# Minibinder substitutions against a HemS/ChuX domain protein

A histidine sat at the centre of the binding site, on a target strand that paired with the binder's own strand. The target was a haemin-degrading HemS/ChuX domain-containing protein from Bacteroidota, possibly a single domain of it, and the binder was a 72-residue minibinder. All structures and outcomes described here were computed, and none was measured experimentally.

Target sequence: MSTATISLKEQWEQLKTENPKMRIRDAAAQLGVSEAELLATGVGRNVIRMEGDWKAFLVEVAALGKVMALTRNDDAVHERKGVYNNITFQGPVGTALNEDIDLRLFMMNWGSGYSVNENDRLSFQFFDKSGVATHKIYCTEDSNTEAFHELTKKYTAAEQTTTVEVTPFPEKAPEKADEDIDVAGFHEAWKGIKDTHEFFGMLAKFGVSRIQAMRFLAGGRFQICTDQFQVEPGGGDN

Starting binder: RDLIIYFYNKEAYELIKIFLKEFKEGDPKNPDAKLKFKIILRLLLSDNGNAVSFTGNSYFKFGDYDIKFYRE

Co-folded model of the target and the binder:
Amino acid sequence: MSTATISLKEQWEQLKTENPKMRIRDAAAQLGVSEAELLATGVGRNVIRMEGDWKAFLVEVAALGKVMALTRNDDAVHERKGVYNNITFQGPVGTALNEDIDLRLFMMNWGSGYSVNENDRLSFQFFDKSGVATHKIYCTEDSNTEAFHELTKKYTAAEQTTTVEVTPFPEKAPEKADEDIDVAGFHEAWKGIKDTHEFFGMLAKFGVSRIQAMRFLAGGRFQICTDQFQVEPGGGDN
Amino acid sequence: RDLIIYFYNKEAYELIKIFLKEFKEGDPKNPDAKLKFKIILRLLLSDNGNAVSFTGNSYFKFGDYDIKFYRE
């Protein structure tokens, strides 16, 4: 018998047994794989691989009624309950804009989608091409679970494989040291911003990461002049 | 209405607490403090939908939303 590794599926099952509350993202990191790859090991059991037009899919989510939208990046996860009403698209960018759900979904890098049943906790989970979770939609106690299963059936992929190909994105350049940043110039540029869309361009211009920007803007290091700064309607009230 | 944010990045969590404190300790009707916090929150949550997990059960009022932090 080989003393080599047990399968990825078996490794995941062992981690769940040893640490029942371990999140799949943390388990994937510990096992050296993407979250999508680890989730896919459940296909044929508690996971159904989906395929299709994700824009059409998102419009149909409204039929589930109230759900919990989950959006994640490297630094945080954001959860919000609501109905997926008023879904519109501009090319690969989806916008959900209503009193409860206020999202922009950058779908150009969406790679795979799954219907997931975790001990009766139902969700749709979407991953980018590198296997990193981008968006998840969880049923709540107020959700129409019949509609969830009907939507799953409509988008069930013909092939139900337990693997998924991932294409890592290019490695990000290392973060500049704070002392190498023109912080004074950053603060002056910040005062000149007239709407929030300019902000990410400013980060790129100064070579500043999102967290560095937060650090440079913390405390009393600068003032915001509200008559010179525009916040997007609706979204700015969040 | 709940807006729940979990942080994976402890520095981000500590930083957001600074901005939240400035918002709460300032006049809640002060547009600069509210606008600053809204911008920082949008900065944190943007970038292709990425997010952070934070353990803790704390509630606070922010405009028409309650923001909840969960602690592990």

The binder's first strand ran along target V77, H78 and E79, while its two helices lay against a largely hydrophobic surface around target M214. Each candidate carried one substitution in the parent, meaning the best design up to that point.

## L45V

Binder L45, in the second helix, rested against target H78. With valine there, the candidate was a far poorer predicted binder and was dropped. No reliable pose emerged, so it could only be inferred that the shorter, β-branched side chain reached the histidine badly or suited the helix less.

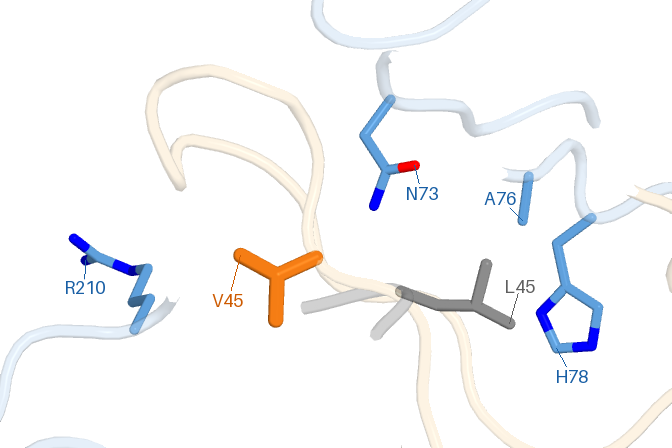
L45V near target N73, A76, H78 and R210, with the old side chain gray, the new one orange and target residues blue. These views use one predicted model apiece and draw its polar contacts as dashes; only those that persist from model to model count as bonds in the text.

## F19L

In the binder's first helix, F19 touched target L217 and A218. Leucine left predicted binding about the same, and the parent stayed. The pose shifted, but L19 kept both contacts and added target M214, suggesting that this patch did not require an aromatic ring.

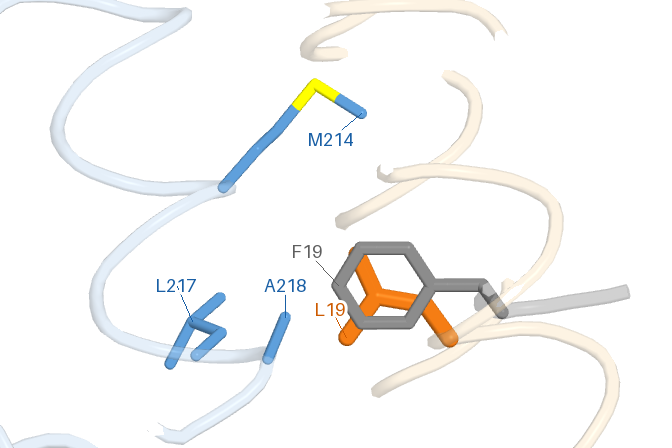
F19L beside target M214, L217 and A218.

## K36I

Binder K36 leaned from the second helix onto target I224. The isoleucine candidate was predicted to bind about as tightly as the parent and was not kept. I36 met target F222 instead, while binder I40 lost target M214 and L217, so gains and losses may have cancelled.

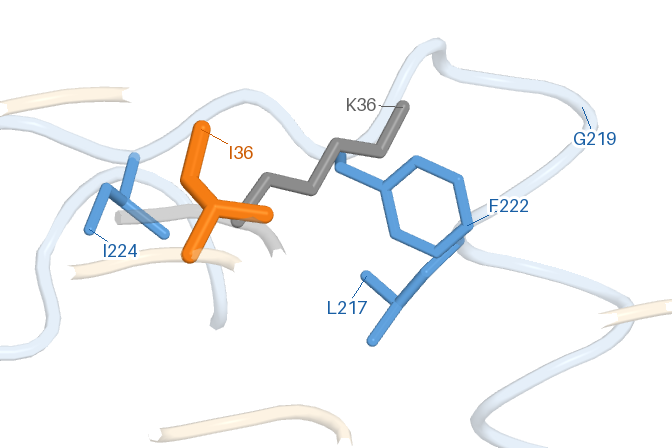
K36I with target L217, G219, F222 and I224.

## A51W

A51, in a binder loop, had no consistent contact with the target. Tryptophan made neither a better nor a poorer predicted binder, and alanine stayed. In a shifted pose the ring only grazed target F106, probably burying too little surface to matter.

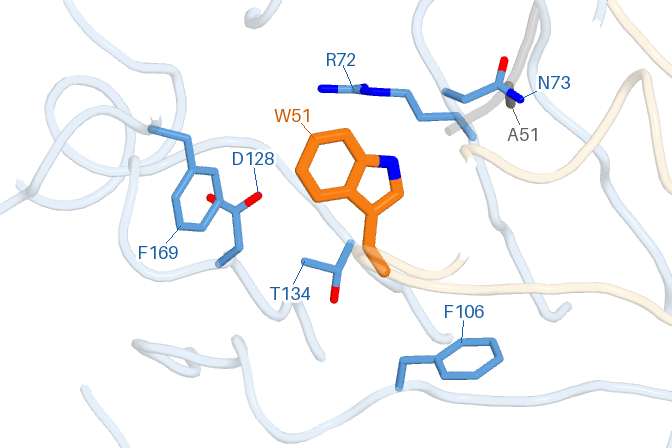
A51W near target N73, F106 and T134, with the old binder overlaid on the new pose.

## N9M

Binder loop residue N9 lay against target D75 and hydrogen-bonded to it through both backbone and side chain. The methionine candidate was predicted to bind more weakly and was set aside. M9 touched target D75, I211 and M214 in an altered pose, but the hydrogen bonds were gone. Hydrophobic contact apparently did not make up for them.

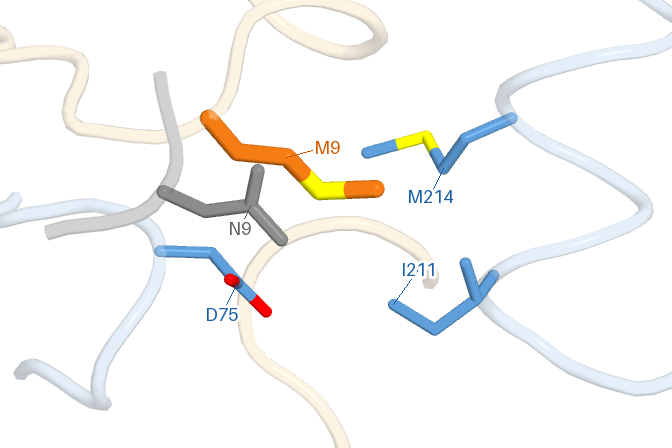
N9M among target D75, I211 and M214.

## N50S

The binder's loop residue N50 had no regular partner on the target. Predicted binding was essentially unchanged with serine, so the parent stood. S50 hydrogen-bonded to the backbone of target T134, but the pose moved and binder L35 and K36 lost contacts, perhaps offsetting the gain.

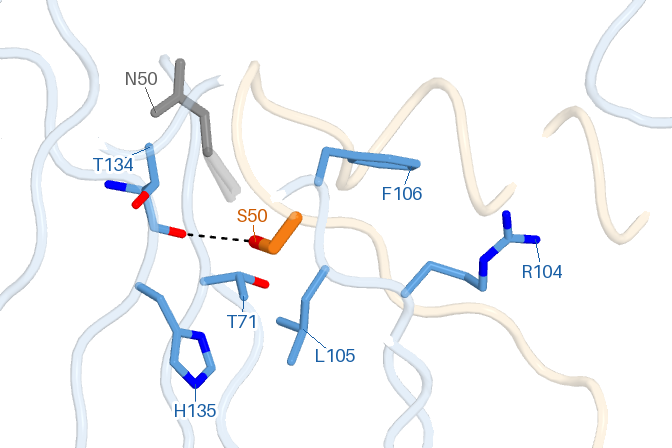
N50S near target T71, L105 and T134, with the old binder overlaid on the new pose.

## Y8W

Just past the binder's first strand, Y8 nestled among target R25, R72, D75 and A76 and shared a backbone hydrogen bond with D75. Tryptophan gave a poorer predicted binder, which was discarded. W8 kept those interactions, reached target D74 and V77, and bonded to the D74 backbone, so its own contacts did not explain the result. The larger ring may have cost packing elsewhere, since binder L35 and K36 lost partners as the pose shifted, though similar losses had been tolerated in other candidates.

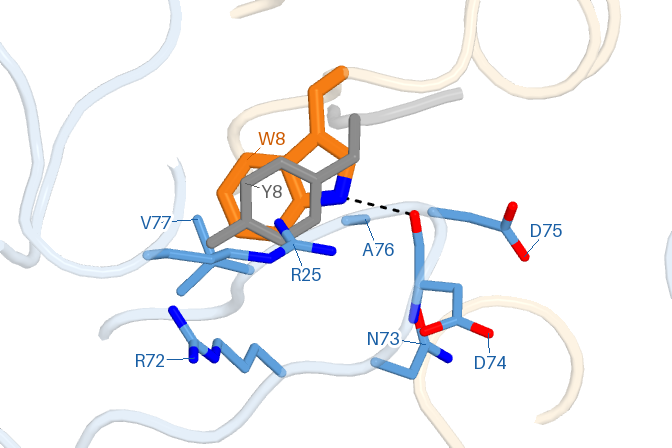
Y8W with target R25, R72, D74, D75, A76 and V77.

## I4L

Binder I4, on the first strand, paired with target E79 through the backbone. Leucine made little difference to predicted binding and was not carried forward. L4 retained the hydrogen bond and also rested against E79. A pairing made by the main chain probably accepted either isomer.

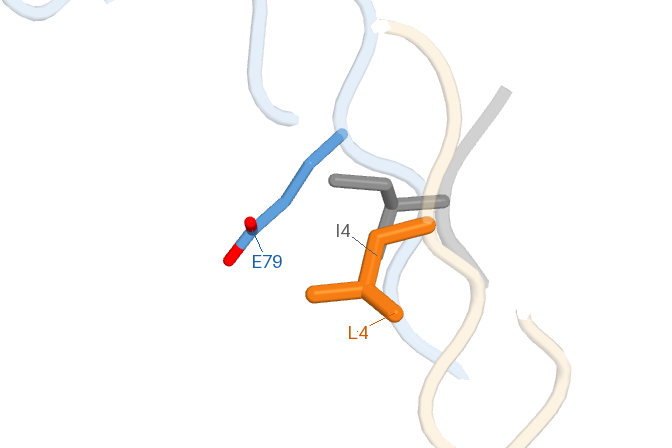
I4L next to target E79.

## Y6R

On the same binder strand, Y6 lay over target V77 and E79 and formed a backbone hydrogen bond with V77. With arginine, the candidate was predicted to bind far more tightly and became the parent. R6 preserved those interactions and added a salt bridge to E79. The pose also shifted, bringing binder L35 onto target I193, K194 and D195. Arginine likely suited the spot because its long stem could pack as the ring had while its charged tip met the carboxylate.

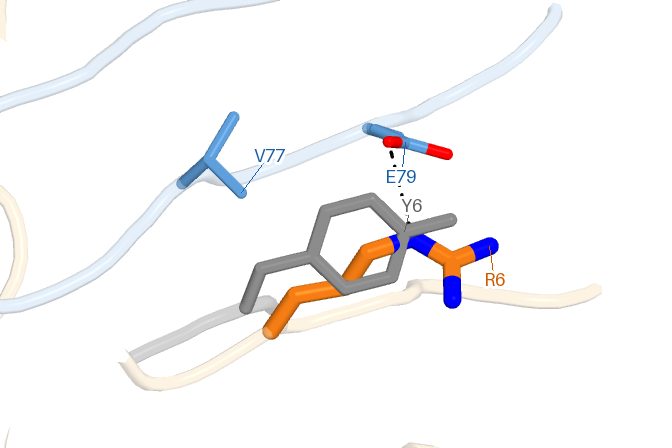
Y6R alongside target V77 and E79.

## L45F

In the Y6R parent, binder L45 still contacted target H78. Phenylalanine produced a better predicted binder, making Y6R+L45F the parent. In an adjusted pose, F45 spread across target T71, A76, V77 and H78. Together with the valine result, this suggested a space that rewarded a larger hydrophobic side chain.

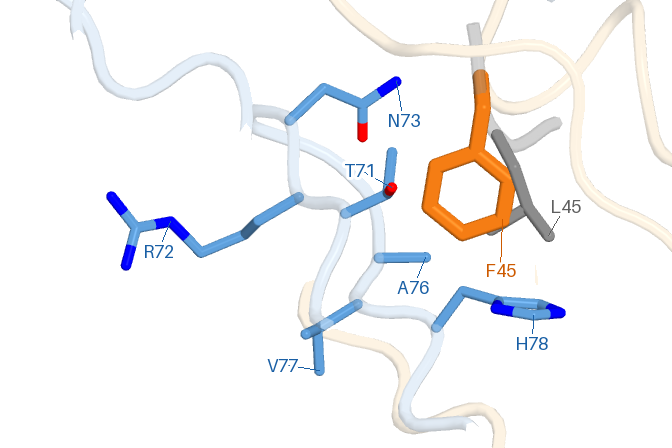
L45F with target T71, A76, V77 and H78.

## D32K

D32 sat in a binder loop without any lasting target contact. The lysine candidate was predicted to bind more weakly, and aspartate stayed. K32 formed a salt bridge with target D227, which did not account for the decline. The accompanying change of pose may have, as binder Y8 lost its packing against target D74 and V77.

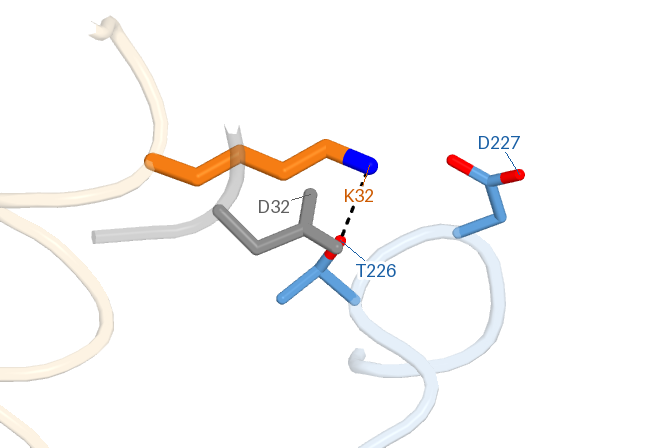
D32K near target T226 and D227, with the old binder overlaid on the new pose.

## R6N

Binder R6 had a salt bridge to target E79, plus packing and a backbone hydrogen bond with target V77. Asparagine made a much poorer predicted binder, so arginine was retained. Only the backbone bond survived at N6. The short, neutral side chain presumably lacked both the reach and the charge to engage this pair.

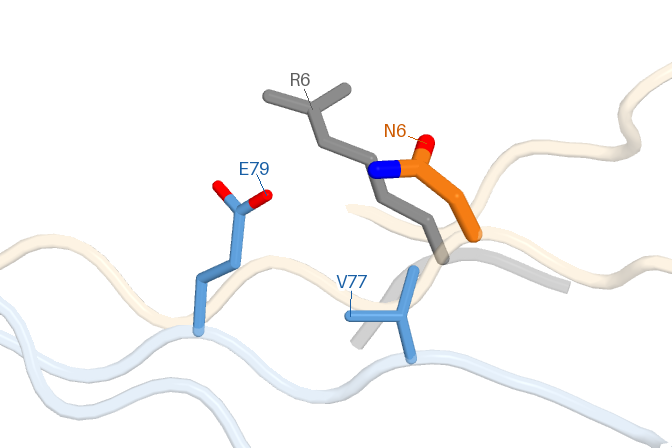
R6N alongside target V77 and E79.

## A12P

A12, in the binder's first helix, only brushed target D75, I211 and M214. Predicted binding was far weaker with proline, and the parent was unchanged. P12 pressed more closely on D75 and I211, but the pose moved and binder D47 lost its hydrogen bond to target N73. Proline has no backbone amide hydrogen and may have distorted the helix.

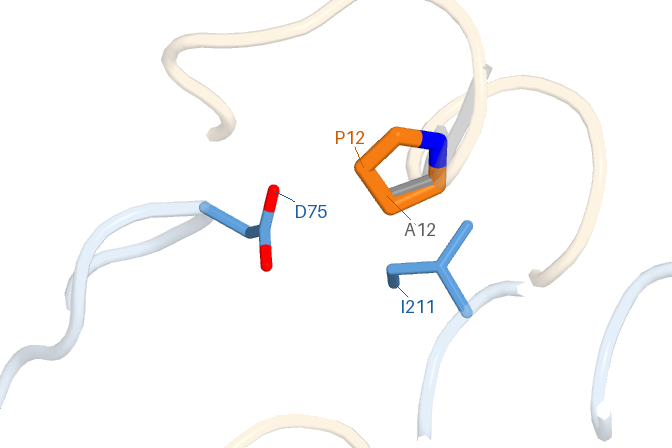
A12P near target D75 and I211.

## D47V

In the loop after the binder's second helix, D47 lay against target N73 and R210, hydrogen-bonding to the first and forming a salt bridge with the second. The valine candidate was predicted to bind far more weakly and was dropped. V47 merely touched N73 in a shifted pose. Losing the polar interactions was the likely cause, since valine could supply neither.

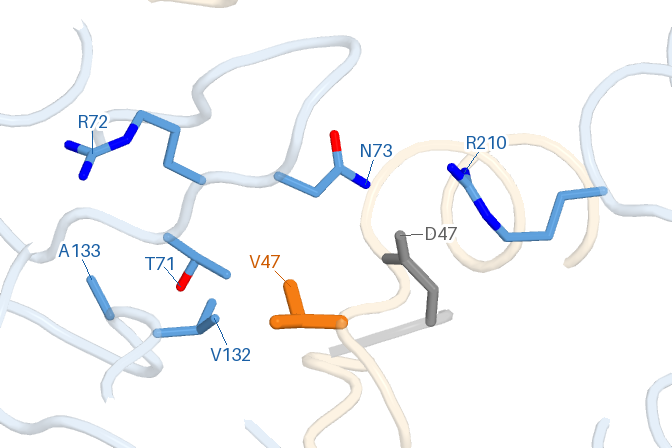
D47V with target T71, N73 and R210.

## T55E

Binder loop residue T55 touched and hydrogen-bonded to target D102, and its backbone bonded to target R80. Glutamate gave a comparable predicted binder that did not replace the parent. E55 held no stable contact, while the pose changed and binder L35 and I39 gained packing. Either those gains compensated or the threonine's contacts had contributed little.

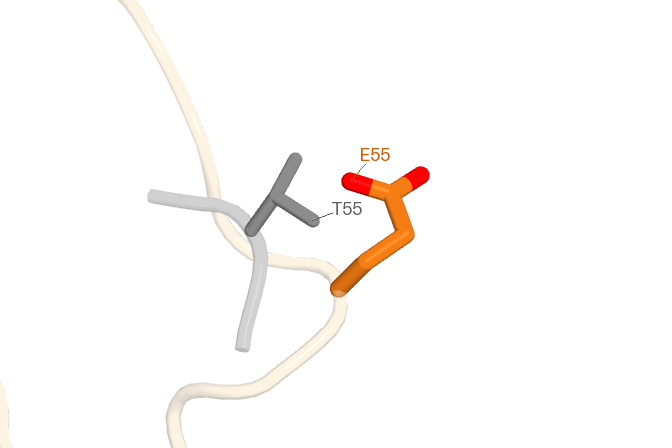
T55E with the old binder overlaid on the new pose and no target residue close enough to draw.

## F19D

Binder F19 still covered target L217 and A218. With aspartate, the candidate was a far poorer predicted binder and was not kept. D19 scarcely reached A218, and binder E14, L15 and I18 lost their packing on target R221 or F222. Because leucine had been tolerated in the starting design, the likely problem was a short, charged group facing a hydrophobic patch.

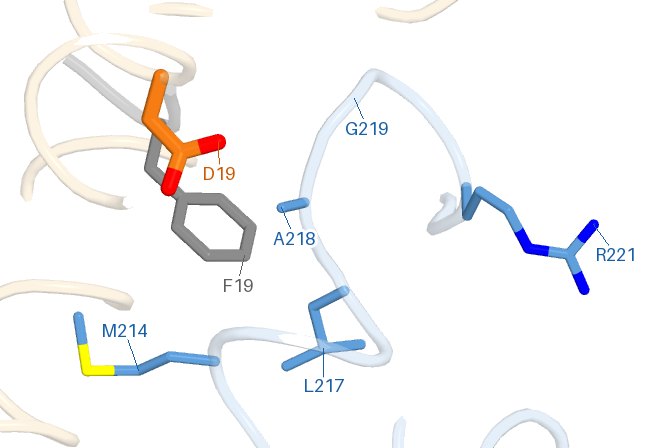
F19D near target M214, L217, A218 and R221.

## The final design and what the target favored

The best design overall was Y6R+L45F. It was predicted to bind far more tightly than the starting binder, and its interface was modelled with confidence.

Final binder: RDLIIRFYNKEAYELIKIFLKEFKEGDPKNPDAKLKFKIILRLLFSDNGNAVSFTGNSYFKFGDYDIKFYRE

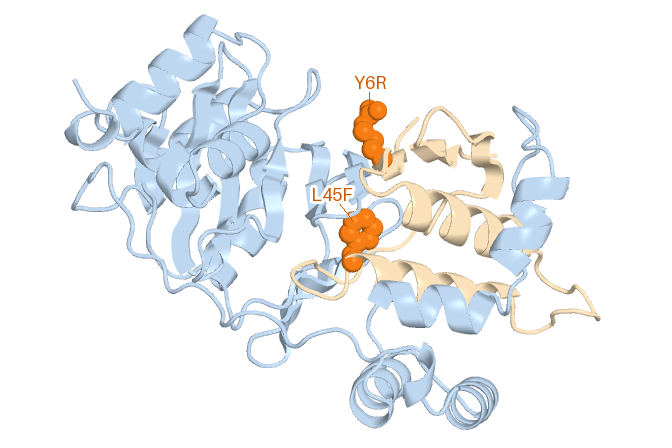
The whole final complex, with the target pale blue, the binder pale orange and the Y6R+L45F side chains as orange spheres.

The predictions favored a binder strand paired with target V77 to E79, carrying a long, positive side chain at binder position 6 to meet E79. They also favored a large hydrophobic ring at binder position 45 against target H78, and aspartate at 47 facing target N73 and R210. Binder position 19 needed a hydrophobic residue, with phenylalanine or leucine serving against target L217 and A218. Around target D75, tyrosine was preferred at binder position 8 and a hydrogen-bonding asparagine at 9.

On the binder, the predictions argued most strongly against shortening the side chain at 6 or 45, removing the acid at 47, adding one at 19, or placing proline at 12. Tryptophan at 8, methionine at 9 and lysine at 32 also weakened predicted binding despite making new contacts, while the substitutions tried at 4, 36, 50, 51 and 55 made little difference.